Designing a minibinder against a DUF2750 domain-containing protein

The target is a DUF2750 domain-containing protein from Bacillales.

Target sequence: MLQIRGEIQMNLEIDSQRRYQQFLSRTIQTNEVWGLVNKDGWCVCPSNDFLDTDVMLFWSDRAYANQCAIEEWSNYTPQEIPLTEFIDQWLTGMNEDGLMVGLNWNVQLIGLELEPLKVKADFELKL

Starting binder: SPEPNENLSEIVQKIILALLLINDPEEFLEAALRIIEENAADDEEEEHAEKIVERLFARKFHDYQ

A model of the two together, with the target as the first chain:
Amino acid sequence: MLQIRGEIQMNLEIDSQRRYQQFLSRTIQTNEVWGLVNKDGWCVCPSNDFLDTDVMLFWSDRAYANQCAIEEWSNYTPQEIPLTEFIDQWLTGMNEDGLMVGLNWNVQLIGLELEPLKVKADFELKL
Amino acid sequence: SPEPNENLSEIVQKIILALLLINDPEEFLEAALRIIEENAADDEEEEHAEKIVERLFARKFHDYQ
Repeated sequence: MLQIRGEIQMNLEIDSQRRYQQFLSRTIQTNEVWGLVNKDGWCVCPSNDFLDTDVMLFWSDRAYANQCAIEEWSNYTPQEIPLTEFIDQWLTGMNEDGLMVGLNWNVQLIGLELEPLKVKADFELKL
Repeated sequence: SPEPNENLSEIVQKIILALLLINDPEEFLEAALRIIEENAADDEEEEHAEKIVERLFARKFHDYQ
């Protein structure tokens, strides 16, 4: 029981890190970032780590974003952002607004919560 | 940037682990609510964790409802 819990927790962390690294590599390759949007705006959800903070979500592929457009986001559609605009304007703006960012989260909306400026720095190291 | 709420983060991690271990929707809800009852420090943490449980439940078990 305890060993199984430890293995599942480690696999969760490995998966979350893999999804983030995949986001970085895929968006650099394609110059595309995908979000989900409806008439009222872009999708956000409550932070797992911060009581009064929201997380904005983005995906490396349209299909990944579309898979998450269920339940409360069933009326949302995938929308592309150029990578250079994402890095220079979106990450900076999210930092100013006190938002966290989640990248390539799964359908249950589980993944890393990242500071926008940390993500910006990670891109700058790879580009 | 403010520091994370460590107690909330631990509650959410326990709930996510329960989600991955428990495939029965009613059993998951019972476990998740017990985790919140036993670990939330105040009403604010409780309400926040309940929102997260609702999201996780709806997305994993959406056909159940």

All structures and binding effects here are computed rather than measured, and may be mistaken.

1. The first mutant changes R to H at position 59, in the binder's third helix. R59 forms a salt bridge with target E72, hydrogen-bonds to the backbone of C68 and V107, and lies against I70, Q108 and L109. Predicted binding is improved over the start, making this the current lead. Histidine gives up the backbone bonds but keeps the packing, hydrogen-bonds to target E72 and reaches W73. A compact ring may fit this partly hydrophobic site better.

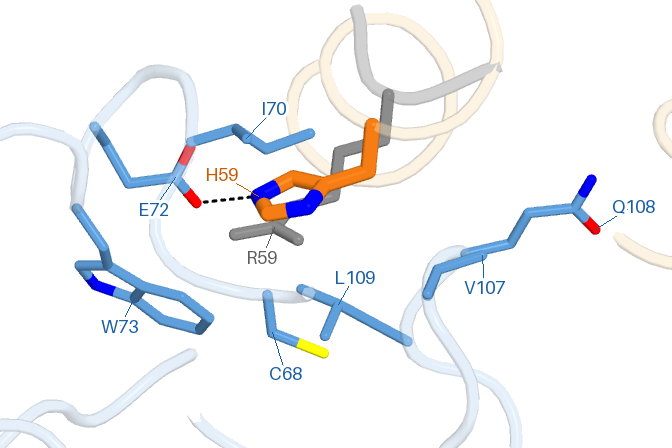
R to H at position 59, with the old side chain gray, the new one orange, and target residues including I70, E72 and W73 blue. In every panel, a dashed line is a polar contact in that particular model; a bond that most other predictions lack is treated as absent in the text.

2. L to V at position 20 shortens a first-helix side chain that rests on target I8 and L12. Predicted affinity rises, and the change is kept. Valine touches the same residues, so the contacts do not explain the gain.

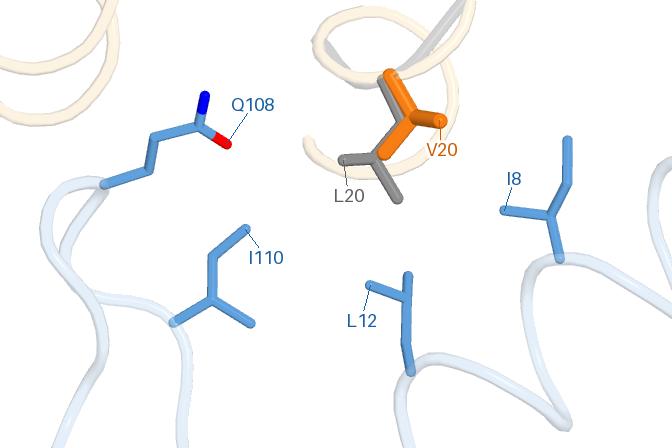
L to V at position 20, near target I8 and L12.

3. This mutant combines L to M at position 21, H to R at position 48 and L to F at position 56. L21 contacts target I8, H48 bonds to the target's S47 backbone and leans on L51, and L56 grazes target Q108. It scores far below the current lead. The binder cannot be placed reliably, so there are no new contacts to interpret, and no single change can be blamed.

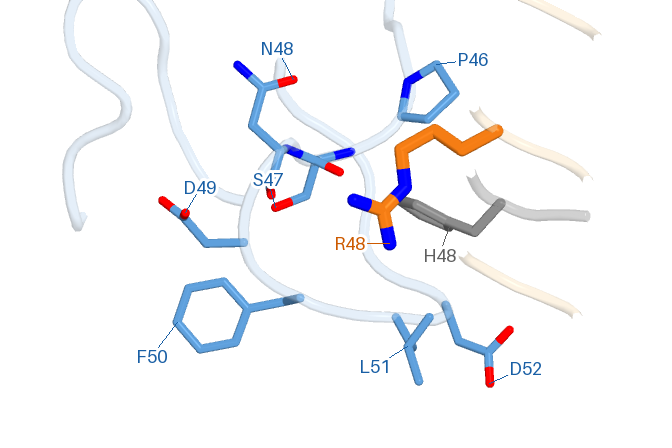
H to R at position 48, with the mutant laid onto the earlier pose beside target S47 and L51.

4. Glutamine enters through L to Q at position 8, L to Q at position 17 and E to Q at position 45. L8 covers target N48, D49 and L51, L17 meets target I8 and Q9, and E45 touches target L51. Predicted binding is much weaker. Binder Q8 retains only L51, Q17 hydrogen-bonds to target Q9, and Q45 hardly reaches L51. The new bond probably cannot repay the lost nonpolar packing.

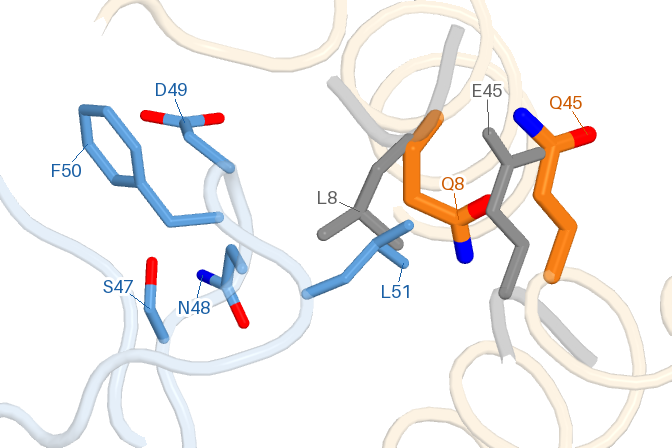
L to Q at position 8 and E to Q at position 45, along target residues S47 to L51.

5. H to P at position 62 alters the binder's C-terminal loop, where histidine contacts target I70 and hydrogen-bonds to E71. Predicted affinity falls. Proline still touches E71 but loses I70 and cannot donate a hydrogen bond, which plausibly accounts for the cost.

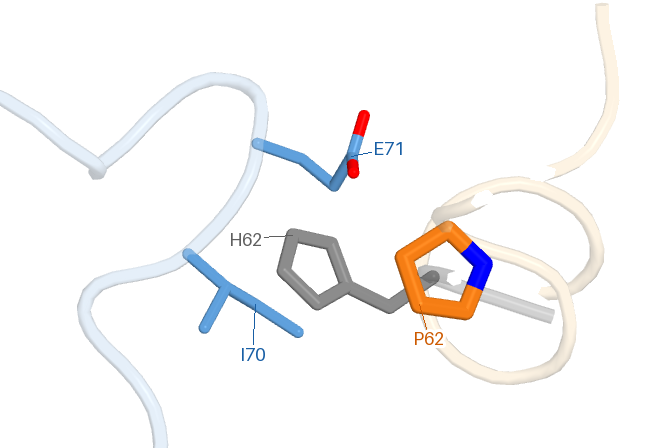
H to P at position 62, beside target I70 and E71.

6. L to H at position 19 replaces a first-helix leucine that only brushes target Q108 and I110. The mutant is predicted to bind far more weakly. Histidine settles against Q108, and the modest contact shifts do not explain so large a drop. A polar ring here might disturb the binder's own helix packing.

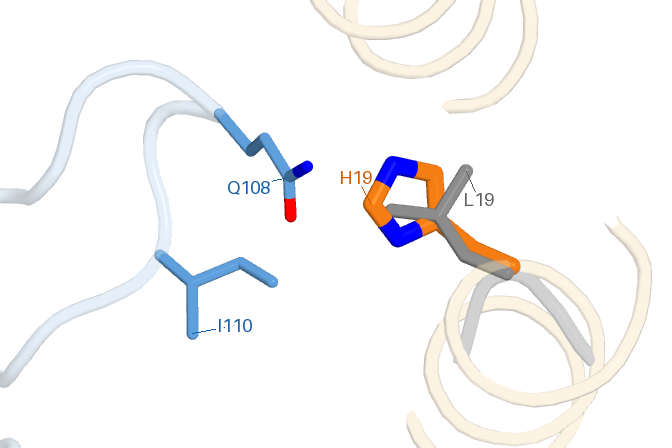
L to H at position 19, near target Q108 and I110.

7. E to F at position 3 puts an aromatic ring in the binder's N-terminal loop, where glutamate makes glancing contact with target F50. Predicted binding is greatly reduced. No dependable pose emerges, so there is no evidence that the rings pair up, and the cause stays unclear.

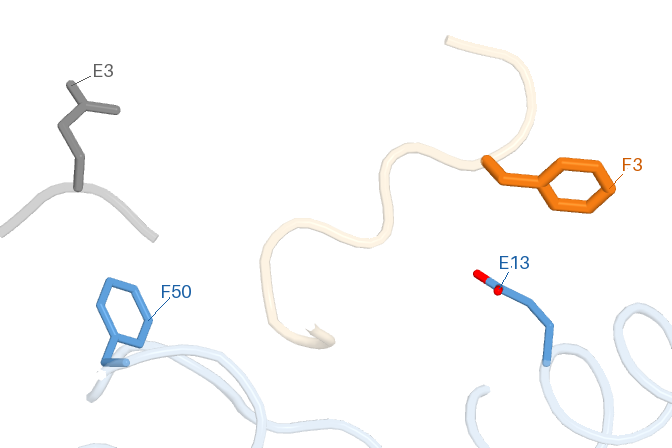
E to F at position 3, with the mutant laid onto the earlier pose near target E13 and F50.

8. Here the changes are L to R at position 56, A to R at position 58 and H to P at position 62. L56 skims target Q108, A58 touches target E71, and H62 engages target I70 and E71. Predicted binding is stronger, and all three changes enter the current lead. R56 hydrogen-bonds to target N48 and the backbone of L109, while R58 and P62 lie against E71. Binder R55 shifts its bonding from target P46 and N48 to the V44 backbone. Since proline alone is unfavorable, one or both arginines probably supply the gain, with the new bonds pointing to R56.

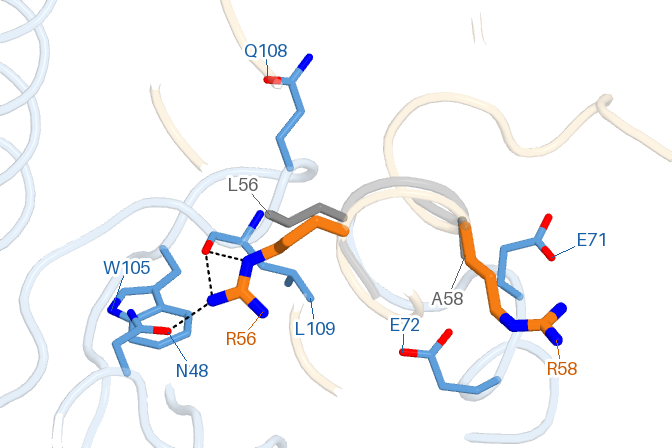
L to R at position 56 and A to R at position 58, with target N48, E71 and L109.

9. P to E at position 4 comes with E to A at position 44 and H to Q at position 59. P4 rests on target F50, and E44 touches target L51 close to the like-charged D52. H59 sits among target I70, W73 and L109, bonding to E72 and the V107 backbone. Predicted affinity falls sharply. E4 has no stable partner, A44 scarcely reaches L51, and Q59 loses W73 and E72. These losses seem to outweigh any relief of charge repulsion.

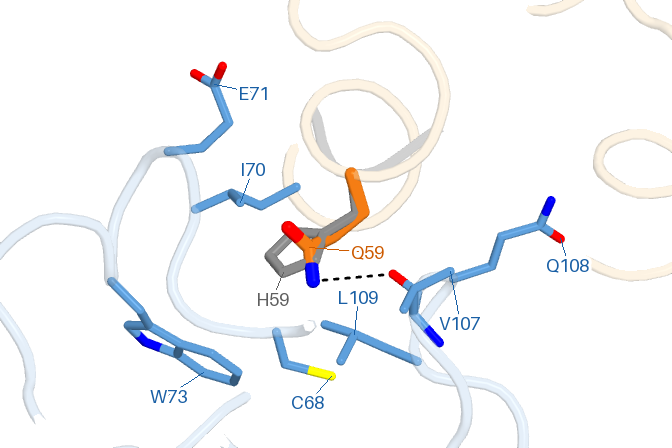
H to Q at position 59, among target I70, W73, V107 and L109.

10. K to H at position 60 replaces a third-helix lysine lying along target Q108. The mutant scores below the current lead. Histidine keeps that contact and adds a hydrogen bond to Q108, so the contacts leave the loss unexplained. An extra modelled bond does not guarantee a gain.

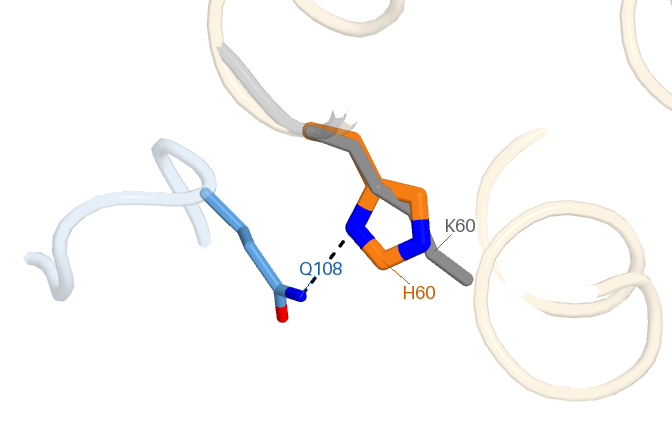
K to H at position 60, next to target Q108.

11. This mutant carries L to I at position 17, E to V at position 45 and D to G at position 63. L17 contacts target R5 and I8, E45 meets target L51, and D63 has no consistent partner. It is predicted to bind more tightly and becomes the current lead. I17 makes only light contact, V45 sits on L51, and the G63 backbone hydrogen-bonds to target E71. Valine may suit a leucine neighbor better, and shedding carboxylates may help near acidic target loops, but the contributions cannot be separated.

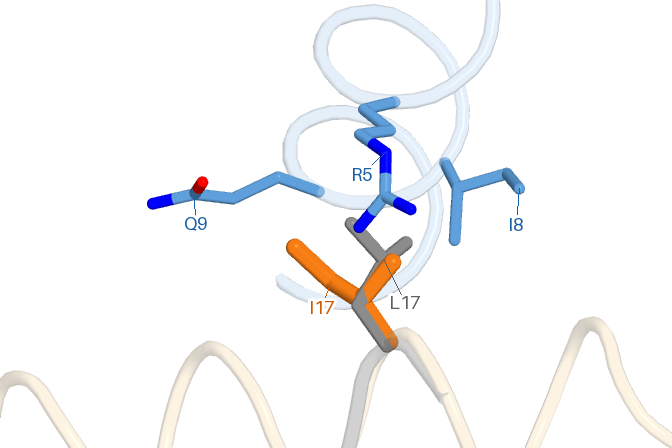
L to I at position 17, beside target R5, I8 and Q9.

12. Next come L to A at position 21, V to M at position 45 and G to L at position 63. The old residues engage target I8, L51 and E71, respectively. Predicted binding is reduced. M45 still reaches L51, but A21 nearly loses I8, and L63 drops the bond to E71. Alanine may be too short, and leucine may disfavor a backbone shape that glycine allows.

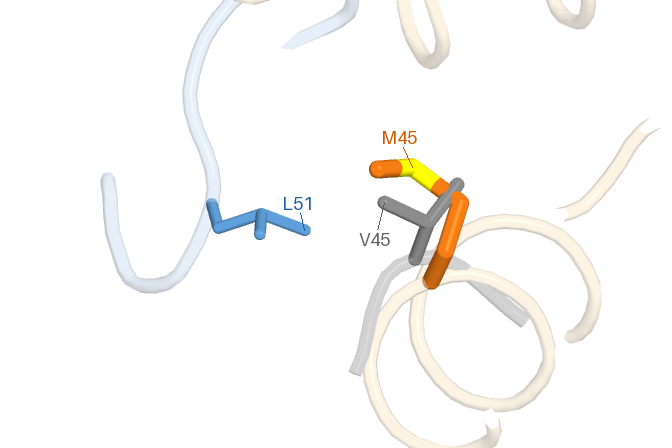
V to M at position 45, beside target L51.

13. P to W at position 4 joins R to Y at position 55 and H to N at position 59. P4 touches target F50, and H59 occupies the site around target W73. R55 bonds to the target's V44 backbone, lies against C45 and L109, and forms a salt bridge with E72. Predicted binding is far weaker. The binder shifts, W4 and Y55 find no lasting contacts, and N59 keeps only L109. Disrupting positions 55 and 59 together probably loosens the third helix's hold.

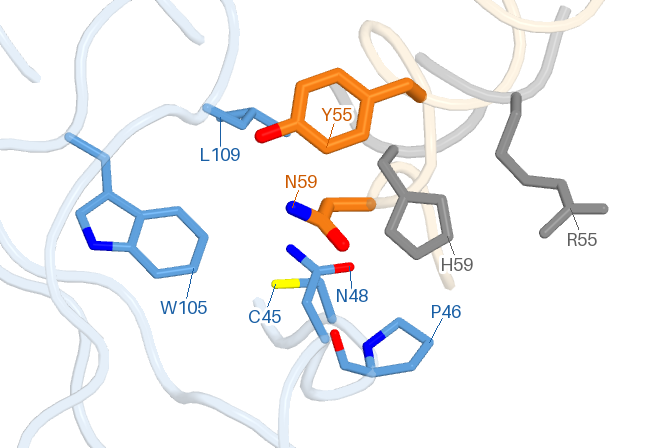
H to N at position 59 and R to Y at position 55, with the old binder laid onto the new pose near target C45, P46 and L109.

14. The changes are S to W at position 9, L to Q at position 21 and K to L at position 60. S9 hydrogen-bonds to target D49, while L21 and K60 contact target I8 and Q108, respectively. Predicted affinity falls steeply. Q21 and L60 keep their partners, but W9 merely grazes target N48 and D49, and binder R55 loses its salt bridge. Trading a small hydroxyl for a bulky ring is a plausible cause, though it is not isolated.

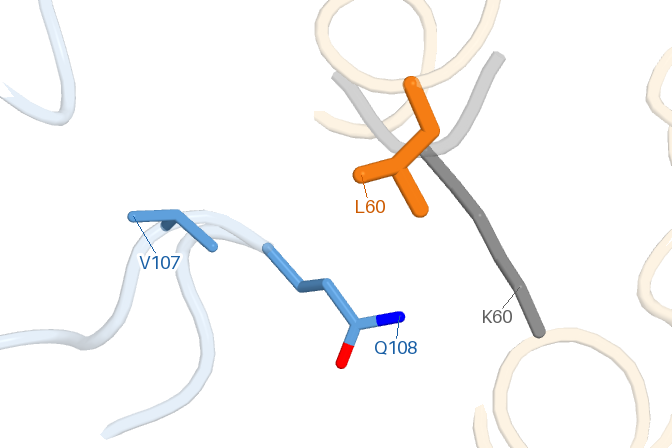
K to L at position 60, near target V107 and Q108.

15. R to K at position 55 keeps the positive charge on a residue that engages target V44, C45, E72 and L109. The mutant scores far below the current lead. Lysine touches only target P46, and binder H59 loses I70 and its bond to E72. Charge alone appears insufficient: the site probably needs arginine's reach and its flat, hydrogen-bonding guanidinium group.

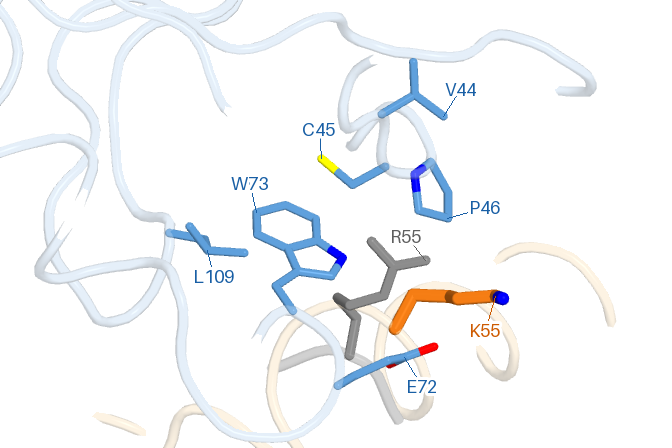
R to K at position 55, among target V44, C45, P46 and E72.

16. This mutant has E to R at position 44, V to I at position 45 and R to H at position 55. E44 and V45 both touch target L51, and R55 links target V44 and E72. Predicted binding is greatly reduced. In a different pose, R44 forms a salt bridge with target D52, I45 loses contact, and H55 bonds to the backbone of target P46 and L109. Losing R55 is the likeliest cause, given the lysine result, and could mask any benefit from R44.

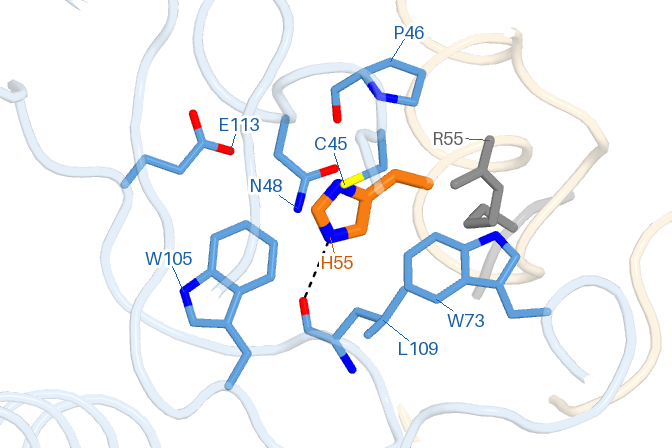
R to H at position 55, with target C45, P46, N48, W105 and L109.

17. N to S at position 5 accompanies R to E at position 34 and R to L at position 56. N5 makes a backbone-to-backbone bond with target D49 and touches L51, R34 has no regular target contact, and R56 bonds to target N48 and L109. Predicted binding is weaker. S5 preserves its contacts and E34 remains unengaged, but L56 loses the hydrogen bonds, and binder R55 lets go of target V44 and E72. This suggests that R56 also helps position its neighbor.

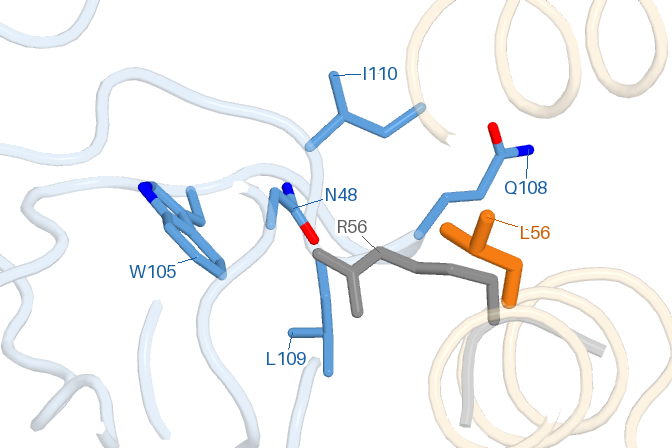
R to L at position 56, near target N48, Q108, L109 and I110.

18. K to A at position 51 trims a third-helix lysine that only just reaches target P46. The mutant is predicted to bind much more weakly. Alanine has the same marginal contact, but binder R55 loses target C45, and H59 loses its bonds to target E72 and V107. The effect may be indirect, through the seating of the helix or its overall charge.

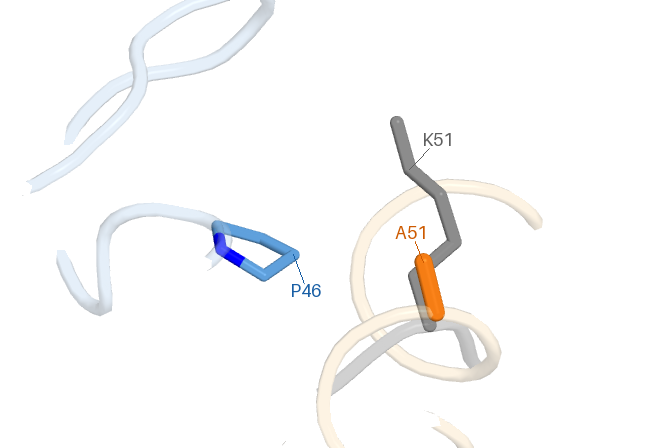
K to A at position 51, beside target P46.

The best design overall is mutant 11, which builds on mutants 1, 2 and 8 and is predicted to bind far more tightly than the start. Its new residues are I17, V20, V45, R56, R58, H59, P62 and G63.

Final binder: SPEPNENLSEIVQKIIIALVLINDPEEFLEAALRIIEENAADDEVEEHAEKIVERRFRHKFPGYQ

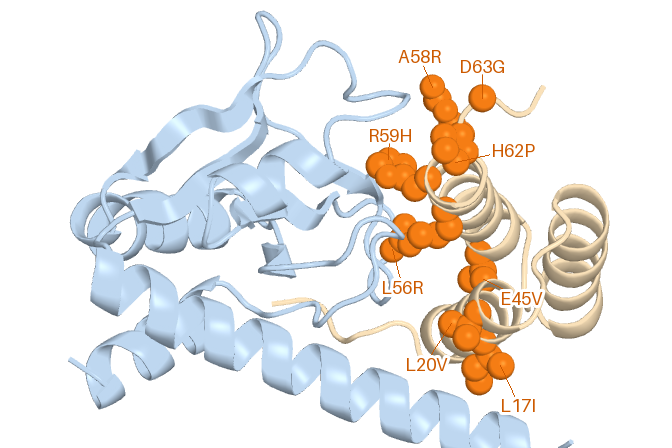
The final complex, with the target pale blue, the binder pale orange and side chains that differ from the start as orange spheres.

The predictions favor a binder whose third helix offers hydrogen-bond donors and positive charge to the target's loops. Arginine at 55 reaches the target's V44 backbone and E72, arginine at 56 links target N48 and L109, and histidine at 59 fits among target I70, E72, W73 and L109. Lysine is preferred to the alternatives tried at binder positions 51 and 60, despite modest direct contact. Binder R58, P62 and G63 gather around target E71, although they are favored only as parts of combined changes.

Elsewhere the models favor nonpolar side chains against nonpolar target residues: binder P4 and L8 at F50, V45 at L51, and V20 and L21 at I8. Hydrogen bonds flank this packing, from binder S9 and the N5 backbone to target D49, and from binder H48 to the target's S47 backbone. Of these positions, only 20 is tested alone.

The predictions argue against replacing binder R55, even with lysine, and against phenylalanine at 3, histidine at 19 or alanine at 51, where light target contact gives little warning of the cost. With less certainty, they also disfavor amides at 59, glutamine in place of the first helix's interface leucines, and a bulky residue at 9.